A methionine sits in a loop of the target, a bacterial HTH cro/C1-type domain-containing protein, with leucines from the helices on either side. Together they form a hydrophobic patch bordered by polar and charged side chains, and an antibody Fv is modelled against this site. The structures and binding outcomes described here all come from computation, and none has been measured.

Target sequence: MRTANEIVSKLKEHQPSTPSKWRENAEWRMANKPWLRYSQRIAMMMLDRMEELHMSQKQLAELMGCSQQYVSKVLKGQENLSLETLSKIERCLNLQIISEPVMV

Starting Fv: VH: QVQLVQSGAEVKKPGASVKVSCKASGYNFALAFIHWVRQAPGQGLEWMGYIFMLSDITKYNEKFKGKATMTSDTSASTAYMELSSLRSDDTAVYYCARQRLGNDSALDYWGQGTTVTVSS VL: DIVMTQSPSTLSASVGDRVTITCKASQSVEDELAWYQQKPGKAPKLLISDASSLESGVPSRFSGSGSGTEFTLTISSLQPDDFATYFCQQNDDGTLTFGQGTKLEIK

Residues are numbered sequentially along each chain, not by an antibody scheme. At the start, VH covers target Leu53, Met55 and Leu63, while VL meets target Lys58. Each design makes one substitution in the template, the best design so far.

## Design 1: VH Ser55

Changing VH serine 55 to glutamine weakens the modelled interaction. In CDR-H2, the serine lies against target Arg91 and hydrogen bonds to its backbone. The variant has no reliable pose, so one can only infer that glutamine is too long to make the same bond.

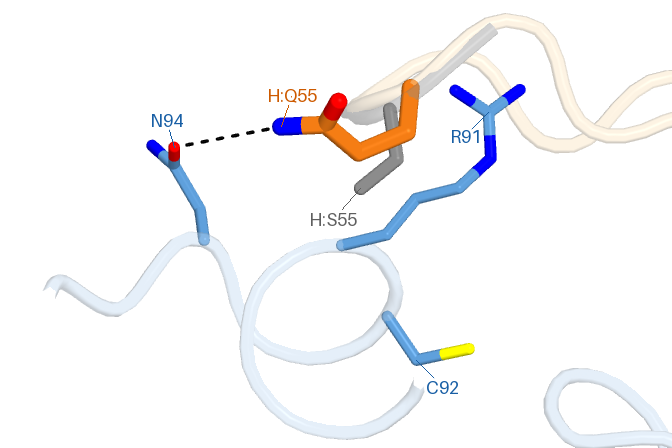
VH serine 55 to glutamine, with the old side chain in gray, the new one in orange, and target Arg91, Cys92 and Asn94 in blue. Here and below, any dashes link polar atoms that lie close in one sampled model; some don't hold up in repeat predictions, and the text doesn't count them.

## Design 2: VH Leu54

The substitution of VH leucine 54 to aspartate is predicted to be deleterious. This CDR-H2 leucine rests against target Leu53 and Asn94. The new contacts are uncertain, but a short, charged side chain is probably a poor replacement for a nonpolar packing surface.

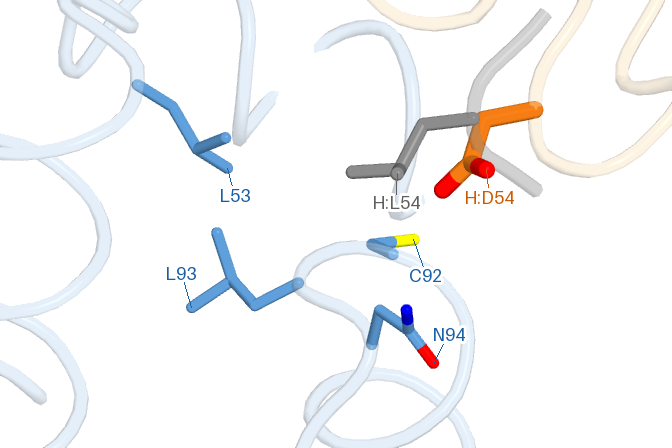
VH leucine 54 to aspartate, with target Leu53, Cys92, Leu93 and Asn94.

## Design 3: VH Phe52

Converting VH phenylalanine 52 to valine gives a poorer predicted binder. The ring, also in CDR-H2, spans target Met55 and Leu63. Valine is likely too small to cover both, although the variant cannot be placed with confidence.

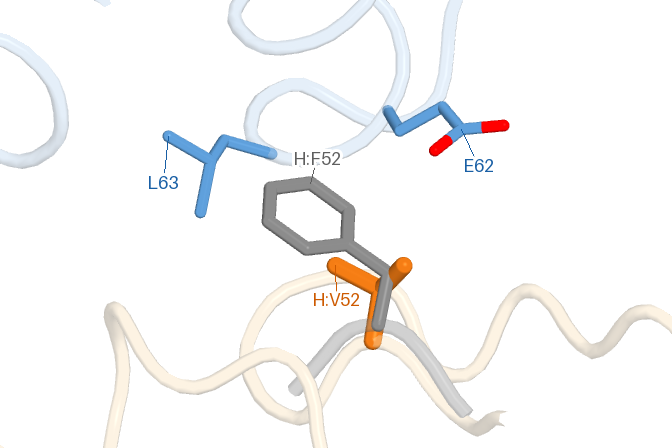
VH phenylalanine 52 to valine, with the old binder laid onto the new pose and target Glu62 and Leu63 drawn.

## Design 4: VL Glu32

With the change of VL glutamate 32 to tyrosine, the Fv is predicted to bind much more tightly. The CDR-L1 glutamate lies against target Lys58 and forms a salt bridge with it. Tyrosine keeps the packing and gives up the charge pair, while new hydrogen bonds join the backbone of VL Asn91 to target Lys58 and that of VH Arg100 to target Gln59.

Lysine has a long hydrocarbon stem beneath its charge. An aromatic ring may support that stem and help the neighboring loops settle against the target. This design becomes the template.

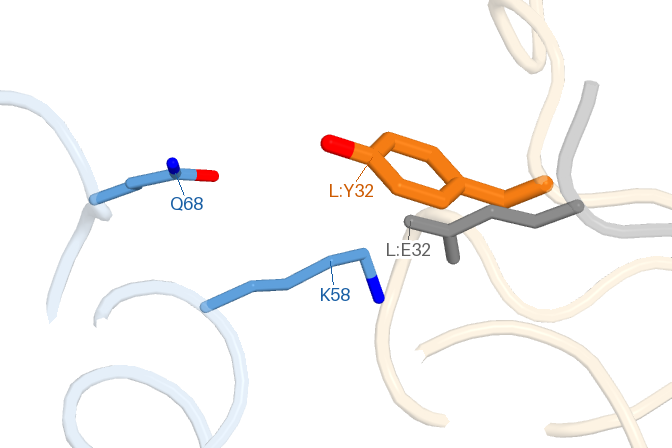
VL glutamate 32 to tyrosine, with target Lys58 and Gln68.

## Design 5: VH Ser55

Substituting VH serine 55 to isoleucine is expected to hurt considerably. Isoleucine contacts target Arg91 and Cys92, but it has no hydroxyl to bond to the Arg91 backbone, and VH Ile57 loses its own contact with Cys92. Taken with the glutamine result, this suggests that the position needs a side chain that is both small and able to hydrogen bond.

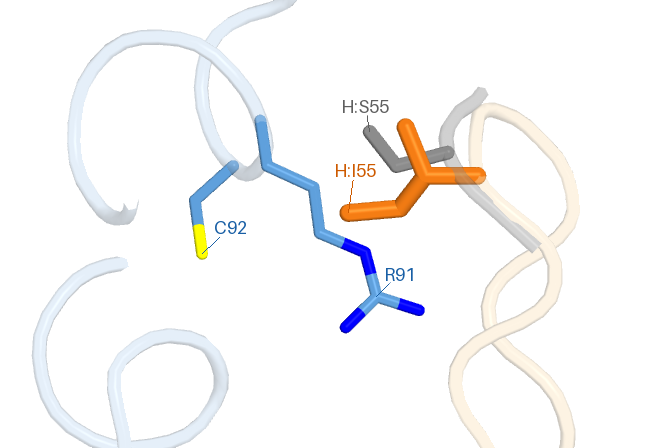
VH serine 55 to isoleucine, with target Arg91 and Cys92.

## Design 6: VH Leu31

The modelled interaction gets stronger on changing VH leucine 31 to glutamate. The CDR-H1 leucine only grazes target Leu53, whereas glutamate settles against it. A charged residue can still pack through its methylene groups, and here it may do so while its carboxylate stays in water. The template now carries VH Glu31 as well as VL Tyr32.

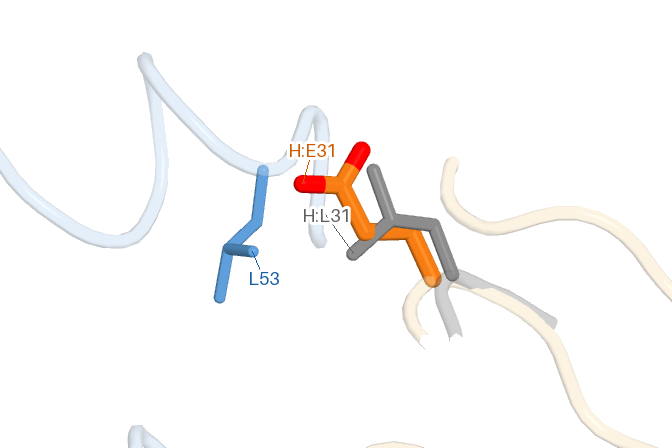
VH leucine 31 to glutamate, with target Leu53.

## Design 7: VH Phe52

On the updated template, VH phenylalanine 52 to valine gives a far poorer predicted binder. Valine reaches target Leu63 but not Met55. VH Ser55 also loses its hydrogen bond to the target Arg91 backbone, and a new contact between VH Leu54 and target Leu93 does not compensate. The ring appears both to cover the hydrophobic patch and to keep CDR-H2 in position.

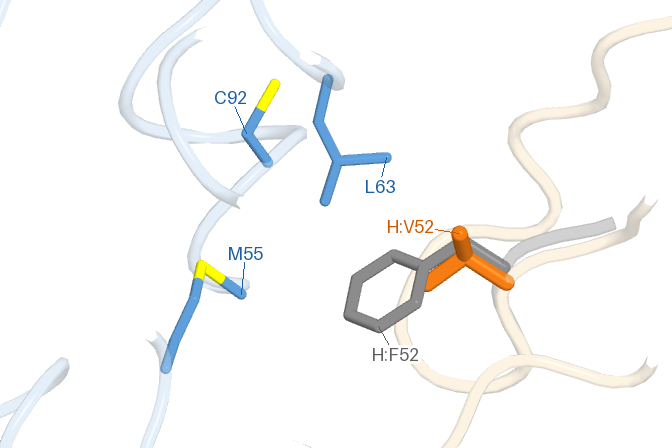
VH phenylalanine 52 to valine, with target Met55, Leu63 and Cys92.

## Design 8: VL Asp93

Changing VL aspartate 93 to threonine is predicted to be neutral. At this CDR-L3 position, either residue merely brushes target Lys58 and Glu62, so its charge probably matters little. The template keeps aspartate.

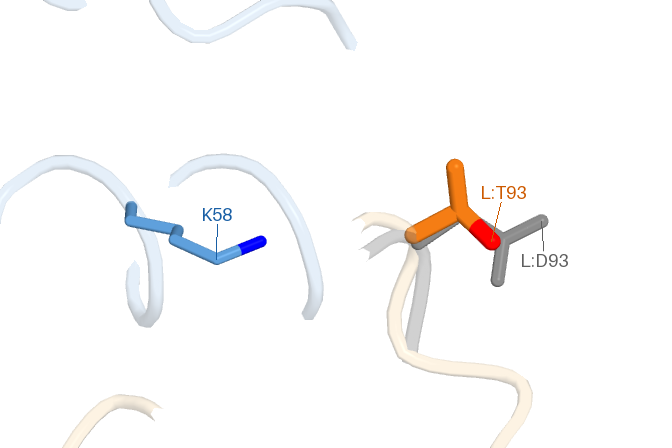
VL aspartate 93 to threonine, with target Lys58.

## Design 9: VL Glu55

The substitution of VL glutamate 55 to glutamine leaves the modelled interaction about the same. Neither side chain makes a lasting contact with the target from this part of CDR-L2, and the substitution is not carried forward.

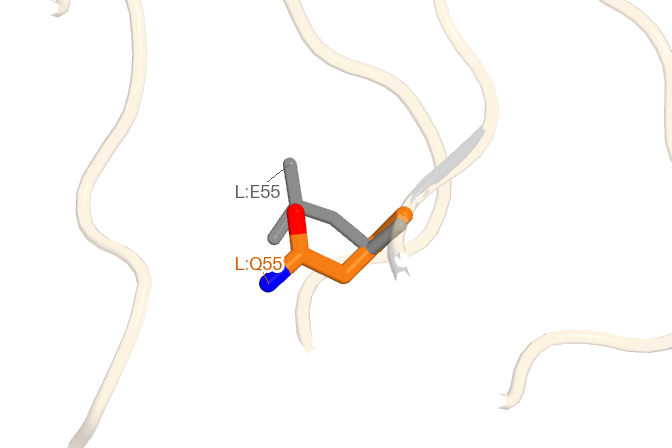
VL glutamate 55 to glutamine, with no target residue near enough to draw.

## Design 10: VL Asn91

After the change of VL asparagine 91 to aspartate, the Fv is predicted to bind more weakly. In the template, the CDR-L3 backbone at Asn91 and Asp92 hydrogen bonds to target Lys58. The new aspartate forms a salt bridge with the lysine, but those backbone bonds disappear. The charge pair is apparently worth less than the arrangement it displaces, and asparagine stays.

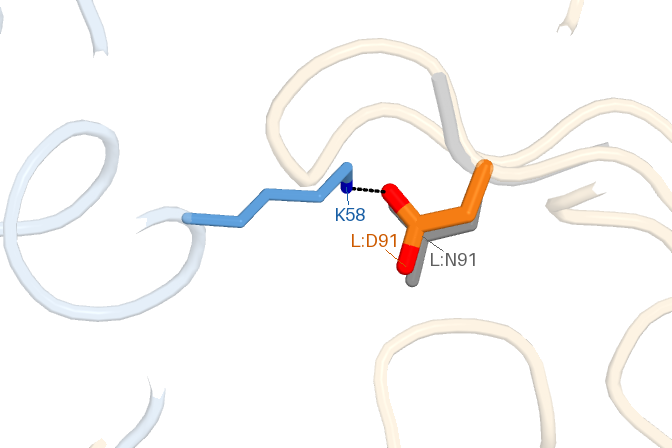
VL asparagine 91 to aspartate, with target Lys58.

## Design 11: VH Met53

Converting VH methionine 53 to proline yields a better predicted binder. Neither residue is in steady contact with the target, but their CDR-H2 neighbors gain hydrogen bonds. The backbones of VH Ser55 and Asp56 now bond to target Arg91, and VH Ser55 also bonds to the backbone of target Cys92. Proline restricts backbone rotation and may hold the loop in a shape that suits this helix. It joins the template.

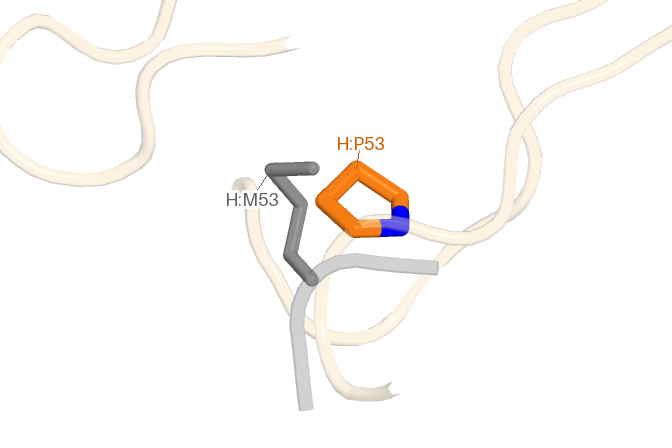
VH methionine 53 to proline, with no target residue near enough to draw.

## Design 12: VH Gly102

Substituting VH glycine 102 to alanine is predicted to be strongly deleterious. The backbone of this CDR-H3 glycine hydrogen bonds to the backbone of target His54 and to target Gln59. So close an approach may leave no room for a methyl group, or may need a conformation that favors glycine. The variant's pose is too uncertain to distinguish these explanations.

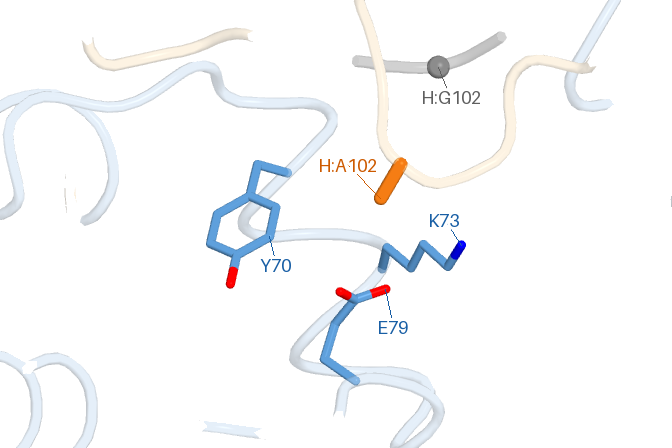
VH glycine 102 to alanine, with the old binder laid onto the new pose and target Tyr70, Lys73 and Glu79 drawn.

## Design 13: VL Ser49

Changing VL serine 49 to asparagine is expected neither to help nor to hurt. This framework position has no persistent target contact with either polar side chain, and the template is unchanged.

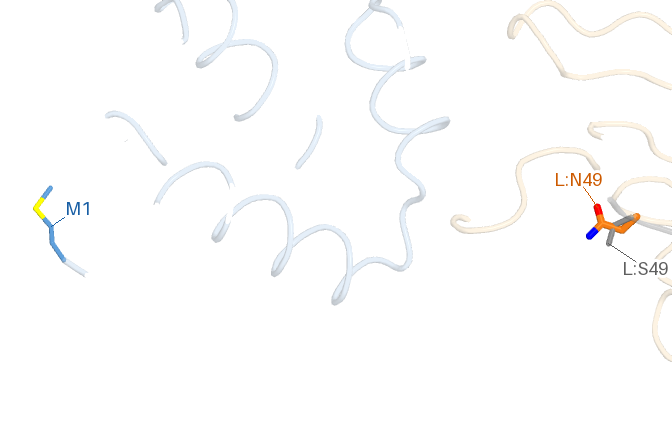
VL serine 49 to asparagine, with target Met1.

## Design 14: VH Phe33

The modelled interaction gets much weaker with VH phenylalanine 33 to histidine. In the template, this CDR-H1 ring lies against target Gln59 and Leu63. No dependable pose emerges for the variant, but the smaller, more polar histidine ring plausibly makes a poor partner for the leucine.

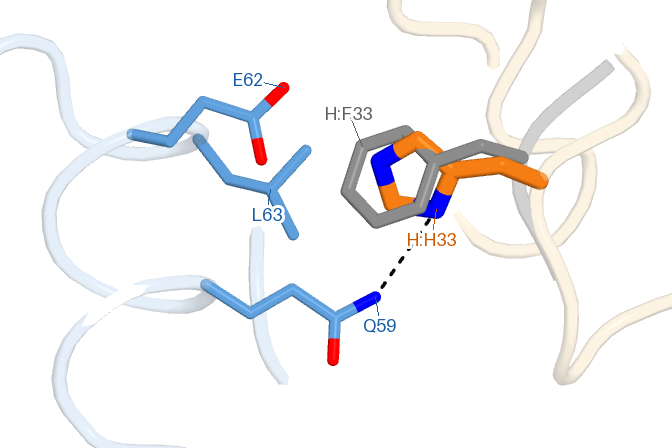
VH phenylalanine 33 to histidine, with target Gln59, Glu62 and Leu63.

## Design 15: VH Leu101

The design with VH leucine 101 to asparagine is predicted to bind far more weakly. The CDR-H3 leucine nestles against target Leu53 and Met55. Asparagine contacts target His54 and Met55 and hydrogen bonds to the Leu53 backbone, but no longer packs against Leu53. The bond from the VH Arg100 backbone to target Gln59 is also lost. The new polar contact seems unable to repay the loss of hydrophobic burial.

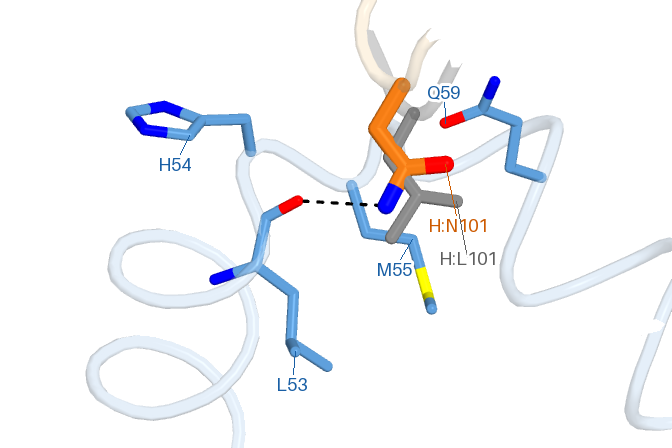
VH leucine 101 to asparagine, with target Leu53, His54, Met55 and Gln59.

## Design 16: VL Asp92

Predicted binding is essentially unchanged by VL aspartate 92 to tyrosine. Both residues hydrogen bond to target Lys58 through the CDR-L3 backbone, which probably explains why such different side chains serve equally well. Aspartate is retained.

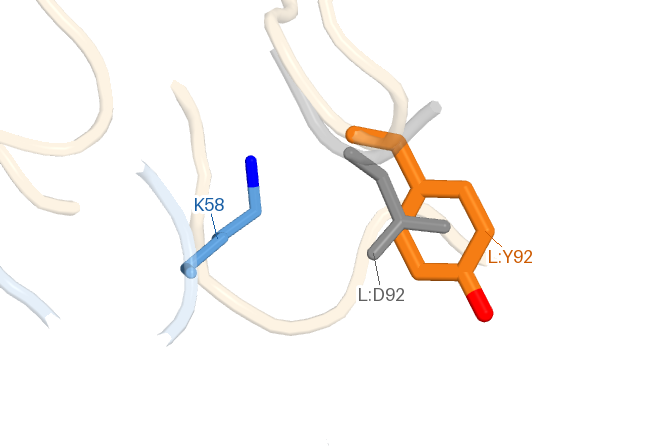
VL aspartate 92 to tyrosine, with target Lys58.

## What the target asks of a binder

The best design is design 11, which combines VL glutamate 32 to tyrosine, VH leucine 31 to glutamate and VH methionine 53 to proline. It is a far better predicted binder than the starting Fv, and its interface is modelled with confidence.

Final Fv: VH: QVQLVQSGAEVKKPGASVKVSCKASGYNFAEAFIHWVRQAPGQGLEWMGYIFPLSDITKYNEKFKGKATMTSDTSASTAYMELSSLRSDDTAVYYCARQRLGNDSALDYWGQGTTVTVSS VL: DIVMTQSPSTLSASVGDRVTITCKASQSVEDYLAWYQQKPGKAPKLLISDASSLESGVPSRFSGSGSGTEFTLTISSLQPDDFATYFCQQNDDGTLTFGQGTKLEIK

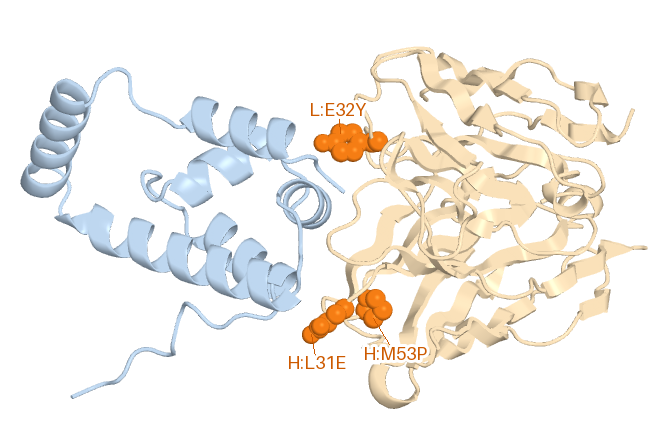
The whole final complex, with the target in pale blue, the binder in pale orange and the side chains that differ from the start as orange spheres.

The predictions favor a hydrophobic cover over target Leu53, Met55 and Leu63, supplied by VH Phe33, Phe52, Leu54, Ile57 and Leu101, with VH Glu31 also against Leu53. Where the loops meet the target backbone, they favor small residues: serine at VH 55 and glycine at VH 102. Proline at VH 53 appears to help indirectly, through loop shape.

At target Lys58, the preferred arrangement is a tyrosine at VL 32 together with backbone hydrogen bonds from VL 91 and 92. VH Tyr50 and Lys59 engage target Glu62, and VH Asp104 bonds to target Ser56, although no substitution tests these positions. The substitutions tried at VL 49, 55, 92 and 93 make little predicted difference.

The predictions argue against making the hydrophobic core smaller or more polar, enlarging VH Ser55 or Gly102, and pursuing a salt bridge to target Lys58 at the expense of the backbone hydrogen bonds around it.